The starting design is an antibody Fv, a heavy and a light variable domain, directed at the co-chaperonin GroES of Mycoplasma genitalium. It has no well-defined position on the target. All structures and binding effects described here are computed predictions, and none is an experimental measurement.

Target sequence: MNITPIHDNVLVSLVESNKEEVSKKGIITSLASNDKSDANANKGIVIALGAGPAYGKTEKPKYAFGVGDIIYFKEYSGISFENEGNKYKIIGFEDVLAFEKPESGKQRKR

Starting design: VH: EVQLVESGGGLVKPGGSLRLSCAASGFTFSSYWMHWVRQTPEKRLEWVATIRSKKGKTYFPDSVKGRFTISRDNAKNSLYLQMNSLRAEDTAVYYCARSLIRGDVPFLQPMAVWGQGTTVTVSS VL: DIVMTQTPLSLSVTPGQPASISCKSSQRVTTVITSNLLNWYLQKPGQSPQLLIYYASSRFSGVPDRFSGSGSGTDFTLKISRVEAEDVGVYYCMQSTNQSLTFGGGTKVEIK

The two are predicted to dock like this:
Amino acid sequence: MNITPIHDNVLVSLVESNKEEVSKKGIITSLASNDKSDANANKGIVIALGAGPAYGKTEKPKYAFGVGDIIYFKEYSGISFENEGNKYKIIGFEDVLAFEKPESGKQRKR
Amino acid sequence: EVQLVESGGGLVKPGGSLRLSCAASGFTFSSYWMHWVRQTPEKRLEWVATIRSKKGKTYFPDSVKGRFTISRDNAKNSLYLQMNSLRAEDTAVYYCARSLIRGDVPFLQPMAVWGQGTTVTVSS
Amino acid sequence: DIVMTQTPLSLSVTPGQPASISCKSSQRVTTVITSNLLNWYLQKPGQSPQLLIYYASSRFSGVPDRFSGSGSGTDFTLKISRVEAEDVGVYYCMQSTNQSLTFGGGTKVEIK
């Protein structure tokens, strides 16, 4: 796959083990969702960032996050597509609500 | 806490076989790509094998392709390296490593968390 | 195969002074994703390698901000703005393209 986001768009890989979690999520979605942190449709991993300025601007945004980071974004934003059984979205920078760094091996149990 | 504990290292003669194991805990094992990396007596680091988070797709450098097999058991949180037709140049400390990115992404990733290593010595 | 060449092979640094390590690849390490696919590791004496910098410039969790990575294409640099005693060890770069994972030969950093 060779997709390059333009302007301030972000290419996102939606989360992981789709077969197992899609099955459980399908059943749970009809009843009510309590906690879906690892299967969230509004959570994903940054694959690529747009290098150009945002539309109507002369400077590109200063991203607080980078490739490999986890982002949380507005539901139903951007476009979705599949490639080799993996799900992706392309969203605008303004639709990103939060980020976190990839998990380390040194975190305490909580 | 994330832990990776390798075992199965030892002394083996050239042409022999050895199976390494890695016990994983403290994270969702099935969500991560896993690697084996070795460090030679000269302190060079060499990638040995990678297995994708979903069972199936594996990656090897030419130096071990056809001799080594990597596998995983997601139910047991375990990673394995089967090493056959061992050579003196396979002598190293073998590390189990977890990938950086959580999820079944379709590309090779860097190692983010490393175990303590197990020593393999191939000599007559 | 992509060959990763690190310079210098060793570096003696006065505490509190900056240090800089170069990593050059035989081919571009920018592939399917738009980020530079170069990573930096530190192996402290008696320890396993630990990730410092991923994708050229992103600091891994828990890594102090005195460590910074830069570069693109074939030329990459790790900088330590103020070297501390705990920074002693061997630093390795590694490329992570969609074909292979290849380490540099290492740069030993010690305090003089």
């Amino acid at each position: 796959m060779n997709i390059t986001p333009i302007h301030d768009n972000v290419l996102v890989s939606l989360v992981e083990s789709n077969k197992e979690e899609v099955s459980k999520k399908g059943i749970i979605t009809s009843l009510a969702s309590n906690d879906k942190s690892d299967a969230n449709a509004n959570k994903g991993i940054v694959i690529a960032l747009g290098a150009g300025p945002a539309y109507g601007k002369t400077e590109k945004p200063k991203y607080a996050f980078g490739v490999g980071d986890i982002i949380y974004f507005k539901e139903y934003s951007g476009i979705s597509f599949e490639n080799e059984g993996n799900k992706y979205k392309i969203i605008g920078f303004e639709d990103v609500l939060a980020f976190e760094k990839p998990e380390s091996g040194k975190q305490r149990k909580r | 806490e994330v832990q990776l504990v390798e075992s199965g290292g030892g002394l083996v003669k050239p042409g022999g076989s050895l199976r390494l194991s890695c016990a994983a805990s403290g994270f969702t094992f099935s969500s991560y790509w896993m690697h084996w990396v070795r460090q030679t007596p000269e302190k060079r680091l060499e990638w040995v094998a990678t297995i994708r988070s979903k069972k199936g797709k594996t990656y090897f450098p030419d130096s071990v392709k056809g001799r080594f097999t990597i596998s995983r058991d997601n139910a047991k949180n375990s990673l394995y390296l089967q090493m056959n037709s061992l050579r003196a140049e396979d002598t190293a400390v073998y590390y189990c490593a977890r990938s950086l990115i959580r999820g079944d992404v379709p590309f090779l990733q860097p190692m983010a968390v490393w175990g303590q290593g197990t020593t393999v010595t191939v000599s007559s | 195969d992509i060959v990763m060449t690190q310079t210098p092979l060793s570096l003696s640094v006065t505490p509190g002074q900056p240090a800089s390590i170069s990593c050059k690849s035989s081919q571009r390490v920018t592939t399917v994703i738009t980020s530079n696919l170069l990573n930096w590791y530190l192996q402290k004496p008696g320890q396993s390698p630990q990730l410092l910098i991923y994708y050229a410039s992103s600091r891994f969790s828990g890594v102090p901000d005195r460590f910074s990575g830069s570069g693109s294409g074939t030329d990459f640099t790790l900088k330590i703005s103020r070297v501390e005693a705990e920074d002693v060890g061997v630093y390795y770069c590694m490329q992570s393209t969609n074909q292979s994972l290849t380490f540099g030969g290492g740069t030993k950093v010690e305090i003089k």

Binder residues are labelled heavy or light and are numbered sequentially along each chain, not by an antibody scheme. Each candidate is made from, and compared with, the best design so far, called the parent.

After light F60E, predicted binding to the target is about unchanged. The mutation replaces an aromatic ring in CDR-L2 with a negatively charged carboxylate. Neither version settles into a reliable position, so the result says little about which chemistry this site would prefer in a formed interface. Light Phe60 stays.

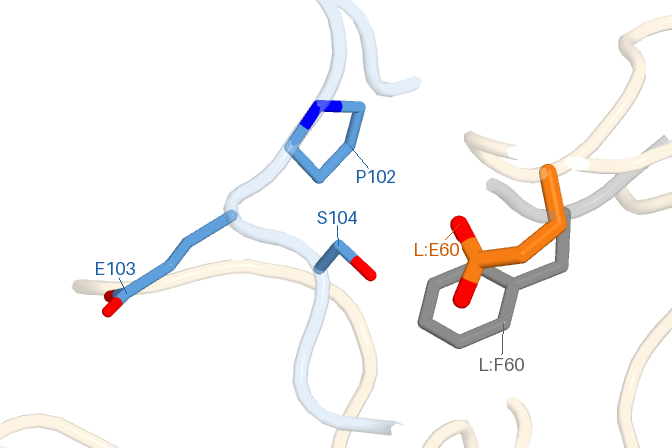
Light F60E is shown with the old side chain in gray, the new one in orange, and target Pro102, Glu103 and Ser104 in blue. In every panel, a dashed line is a polar contact in that particular model; only those that persist from model to model count as bonds in the text.

In the candidate with light V32F and light S58F, the modelled association with the target is weaker than in the parent. Bulky rings replace a branched side chain in CDR-L1 and a small polar one in CDR-L2. With the placement uncertain before and after, no contact explains the loss, and the two effects cannot be separated. Both mutations are dropped.

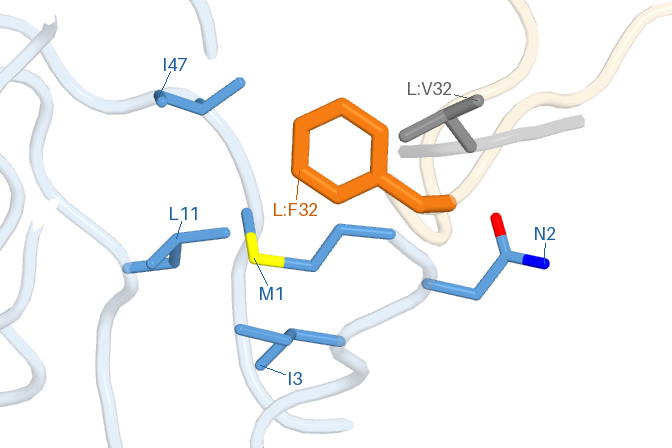
Light V32F is shown with target Met1, Asn2, Ile3, Leu11 and Ile47.

Once heavy P106V and heavy F107I are introduced, the predicted interaction weakens. These neighbours in CDR-H3 both become beta-branched aliphatic residues, which keeps them hydrophobic but removes proline's backbone restraint and phenylalanine's flat ring. Shape may therefore matter here beyond hydrophobicity, although neither design is placed reliably enough to show how. The parent is retained.

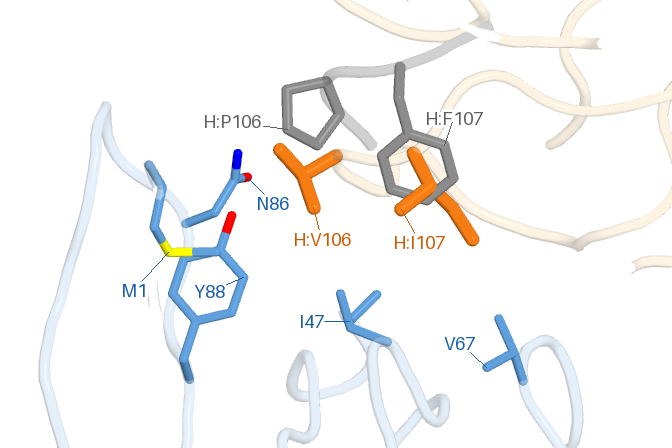
Heavy P106V and F107I are shown with target Met1, Ile47, Val67, Asn86 and Tyr88.

Heavy R102Y is predicted to leave the binder holding the target more tightly. A flexible, positively charged side chain in CDR-H3 gives way to a neutral aromatic one, and the binder now takes a discernible position. Heavy Tyr102 only grazes target Val15, Ser17, Asn18 and Ile45. A ring tipped with a hydroxyl plausibly suits this mix of nonpolar and polar residues, though such faint contacts explain the gain only in part. The mutation is carried forward.

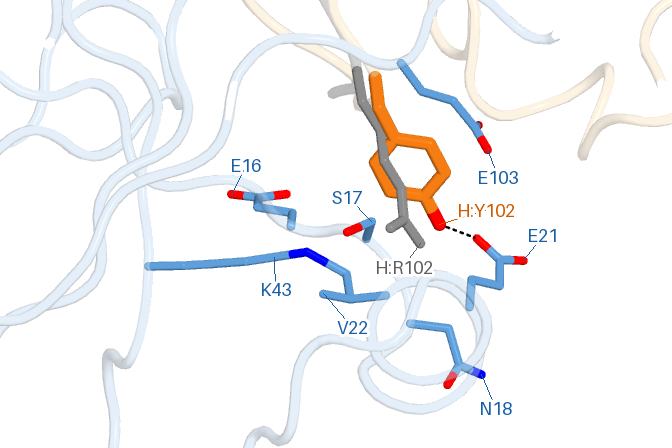
Heavy R102Y is shown with target Glu16, Ser17, Asn18, Glu21, Val22, Lys43 and Glu103.

Carrying heavy K55G and light S96T, the binder is expected to attach about as firmly as the parent. Heavy Lys55 in CDR-H2 brushes target Glu84 and Asn86 in the parent, while light Ser96 in CDR-L3 makes no lasting contact. Removing the lysine side chain and adding a methyl group to the serine thus seem to put little at stake, although the candidate's position becomes uncertain. Neither mutation is kept.

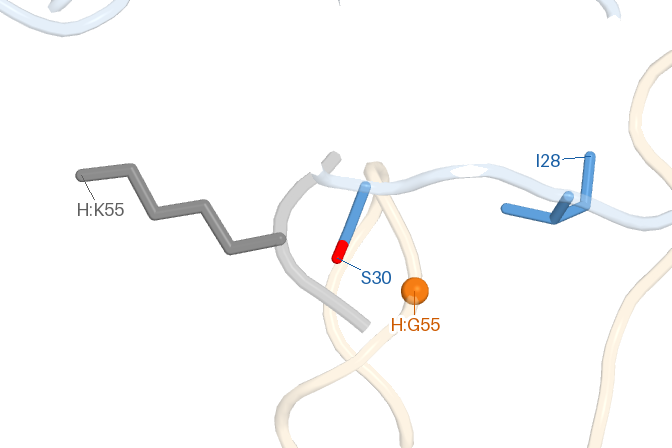
Heavy K55G is shown with target Ile28 and Ser30, with the parent superimposed on the candidate's pose.

The next candidate, heavy S31Y, is computed to be about as tight a binder as the parent. Heavy Ser31 in CDR-H1 has no consistent partner on the target. Tyrosine offers more reach and surface, but the candidate cannot be placed with confidence and no new contact can be assigned to the ring. Serine remains.

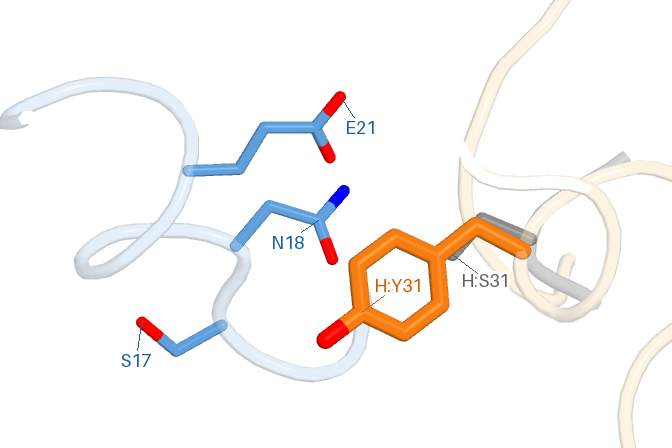
Heavy S31Y is shown with target Ser17, Asn18 and Glu21.

After heavy P106S, predicted binding is reduced. In the parent, heavy Pro106 rests against target Asn86 and Tyr88, whereas the serine candidate has no defined placement. Serine both offers less nonpolar surface and frees the backbone. Since the earlier candidate with valine here also lost ground, albeit alongside a second mutation, proline may help hold CDR-H3 in a useful shape. It is retained.

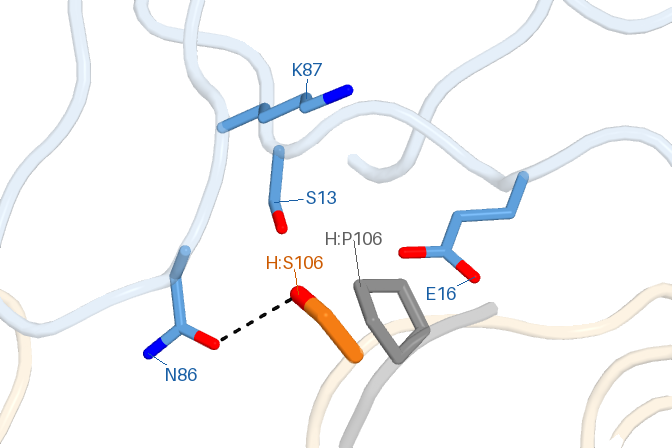
Heavy P106S is shown with target Ser13, Glu16, Asn86 and Lys87, with the parent superimposed on the candidate's pose.

In the light I33F candidate, the modelled association is about as strong as in the parent. Light Ile33 in CDR-L1 lies against target Ile47, but with phenylalanine the binder shifts and the ring meets target Thr4 and Ala51. Heavy Glu1 gains packing against target Lys106 and a backbone-to-backbone hydrogen bond with target Arg108, and heavy Thr28 hydrogen-bonds to target Glu21. In exchange, target Asn86 loses its hydrogen bond with heavy Arg52 and its contact with heavy Pro106, and light Tyr54 loses its hydrogen bond to target Lys101. The larger side chain appears to trade one arrangement for a comparable one, and it is not adopted.

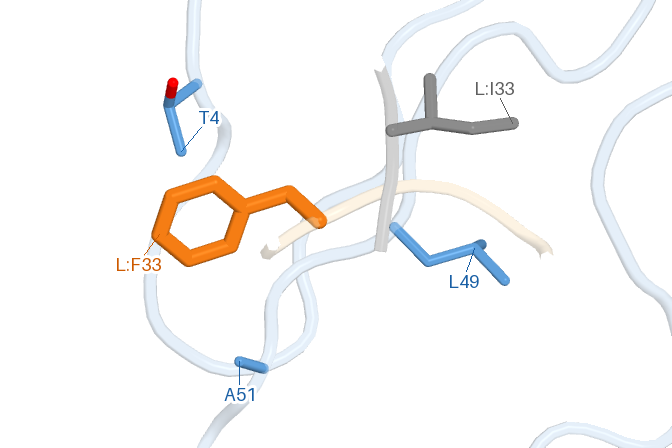
Light I33F is shown with target Thr4, Leu49 and Ala51, with the parent superimposed on the candidate's pose.

Once light Y55I is introduced, the computed interaction weakens. Light Tyr55 in CDR-L2 covers target Val67 and Gly68, and with isoleucine the binder no longer has a clear position. Glycine leaves its backbone exposed, and a flat ring probably lies over such a surface better than a shorter, branched side chain. The tyrosine stays.

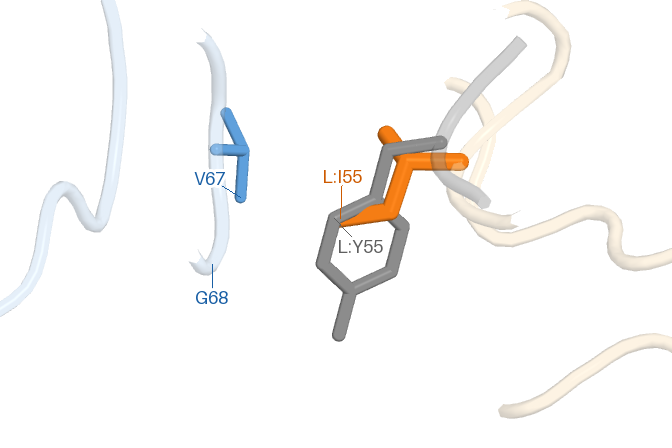
Light Y55I is shown with target Val67 and Gly68.

Heavy V105I is predicted to leave the binder holding the target about as tightly as before. Both side chains sit against target Ile45 from CDR-H3, so the extra carbon seems tolerated without being useful. Elsewhere, heavy Lys54 and light Ser35 gain hydrogen bonds to the backbones of target Glu16 and Ile47, respectively, and heavy Val113 meets target Lys106. The hydrogen bond from heavy Arg52 to target Asn86 is lost, as is the contact of heavy Pro106 with target Tyr88. The parent keeps valine.

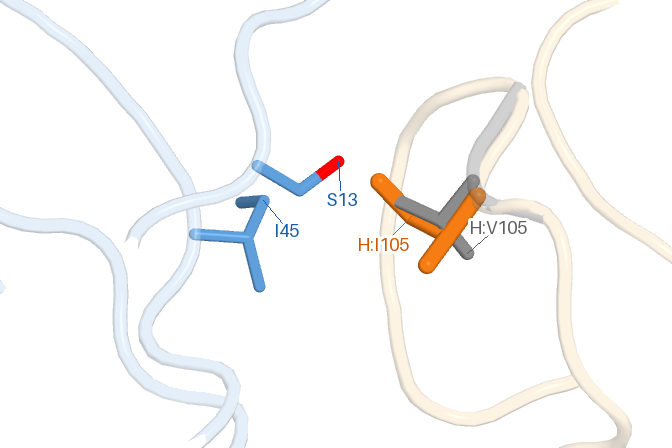
Heavy V105I is shown with target Ser13 and Ile45.

Carrying heavy I101N, the binder is expected to attach more firmly. Heavy Ile101 in CDR-H3 presses against target Ile45 and Gly68, but its side chain cannot form hydrogen bonds. Asparagine, of broadly similar size, keeps the contact with target Ile45, adds one with target Pro102 and hydrogen-bonds to the backbone of target Gly68. Next to it, heavy Tyr102 now packs against target Val15 and Lys43 and hydrogen-bonds to that lysine, while heavy Arg52 and Pro106 give up their hydrogen bond and packing with target Asn86. The amide probably anchors the loop by pairing with a backbone group that isoleucine could only cover. This candidate becomes the parent.

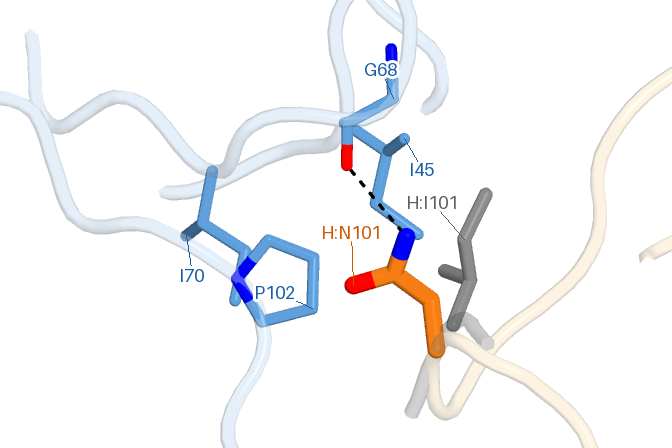
Heavy I101N is shown with target Ile45, Gly68, Ile70 and Pro102.

The next candidate combines heavy R52S with light T34S and, by prediction, is probably a looser binder than the parent. Heavy Arg52 in CDR-H2 only skims target Asn86, and serine there finds no regular partner. Light Thr34 in CDR-L1 hydrogen-bonds to the backbone of target Leu49, whereas serine merely grazes target Val67 despite keeping a hydroxyl. Heavy Glu1, Gly26 and Thr28 pick up contacts with target Arg108, Lys24 and Val22, respectively, but heavy Tyr102, Val105 and Phe107 lose their packing against target Lys43, Ile45 and Ile47. The peripheral gains may not make up for a loosened CDR-H3, though neither mutation can be singled out. Both are dropped.

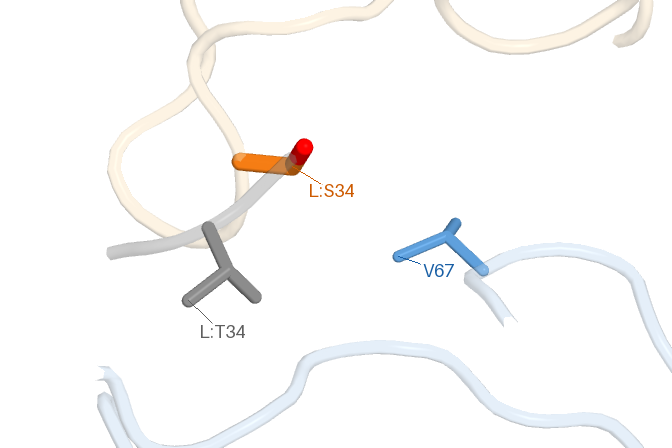
Light T34S is shown with target Val67, with the parent superimposed on the candidate's pose.

After light V32P and light F60L, predicted binding improves. Light Val32 makes only glancing contact with target Asn2, Ile3 and Thr4, while proline settles against Asn2 and the adjacent light Ile33 gains packing against target Met1. Light Phe60 spans target Pro102, Glu103 and Ser104, of which leucine keeps only Ser104, and heavy Val113 loses its contact with that serine. Proline may steady CDR-L1 against the target's N-terminus, whereas the reduced contacts of leucine offer no obvious explanation. Neither mutation is tested alone, so the gain belongs to the pair, and both are carried forward.

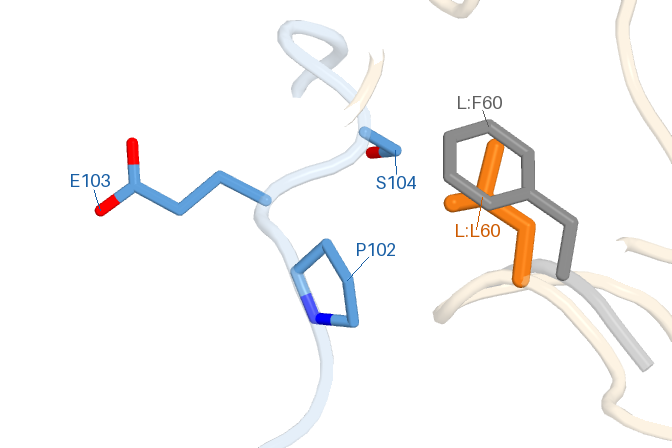
Light F60L is shown with target Pro102, Glu103 and Ser104.

In the heavy N101A candidate, the modelled association is far weaker than in the parent. Alanine lacks the amide that hydrogen-bonds to the backbone of target Gly68, loses the contact with target Pro102, and scarcely reaches target Ile45 and Gly68. Heavy Tyr102 also comes away from target Ile70. Heavy Val2 exchanges its backbone hydrogen bond with target Gly105 for one with target Arg108. A new salt bridge from heavy Lys54 to target Glu16 and packing of light Thr34 against target Ile47 do not compensate. Taken with the isoleucine result, this suggests that the position needs both enough bulk to pack and a polar group for the target backbone. Asparagine is retained.

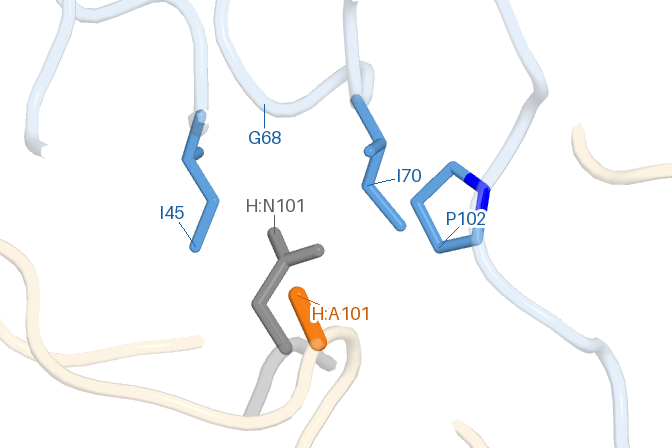
Heavy N101A is shown with target Ile45, Gly68, Ile70 and Pro102.

The best design overall carries heavy I101N and R102Y with light V32P and F60L. It is predicted to bind far better than the starting design, and its interface is modelled with moderate confidence.

Final design: VH: EVQLVESGGGLVKPGGSLRLSCAASGFTFSSYWMHWVRQTPEKRLEWVATIRSKKGKTYFPDSVKGRFTISRDNAKNSLYLQMNSLRAEDTAVYYCARSLNYGDVPFLQPMAVWGQGTTVTVSS VL: DIVMTQTPLSLSVTPGQPASISCKSSQRVTTPITSNLLNWYLQKPGQSPQLLIYYASSRLSGVPDRFSGSGSGTDFTLKISRVEAEDVGVYYCMQSTNQSLTFGGGTKVEIK

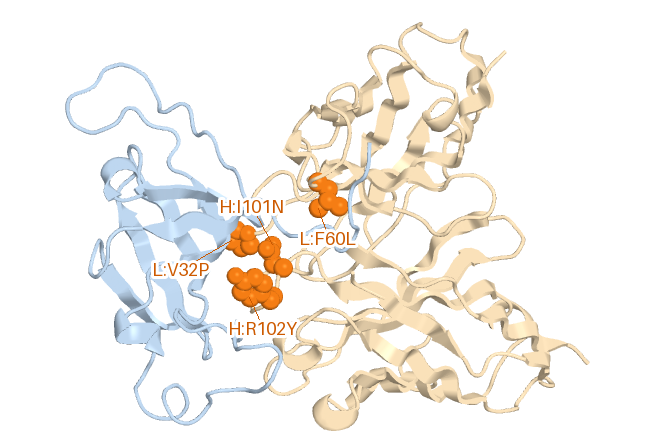
The final complex is shown with the target in pale blue, the binder in pale orange and the side chains that differ from the start as orange spheres.

The predictions favor a binder that lays CDR-H3 across the hydrophobic strand residues Ile45, Ile47 and Ile70 of the target while hydrogen-bonding to nearby backbone. The clearest preferences are for asparagine at heavy 101, which packs while bonding to target Gly68, and for tyrosine over arginine at heavy 102, against target Val15, Lys43 and Ile70. Heavy 105 accepts valine or isoleucine against target Ile45, and heavy Pro106 and Phe107 supply nonpolar rings against target Ile47. Heavy Arg98 and Leu100 contact target Glu103 and Pro102, though neither is tested by mutation.

On the light chain, the predictions favor tyrosine at 55 over target Val67 and Gly68, and Pro32 and Leu60 as a pair, beside the target's N-terminus and C-terminal tail. Light Thr34 hydrogen-bonds to the backbone of target Ile47 in the final model, and the untested light Tyr54 to target Asp69 and Lys101. The changes to avoid are shrinking heavy 101 or making it purely hydrophobic, replacing heavy Pro106, and exchanging the ring of light Tyr55 for a branched side chain. Added aromatic bulk at heavy 31, at light 33, or at light 32 and 58 together brings no predicted benefit.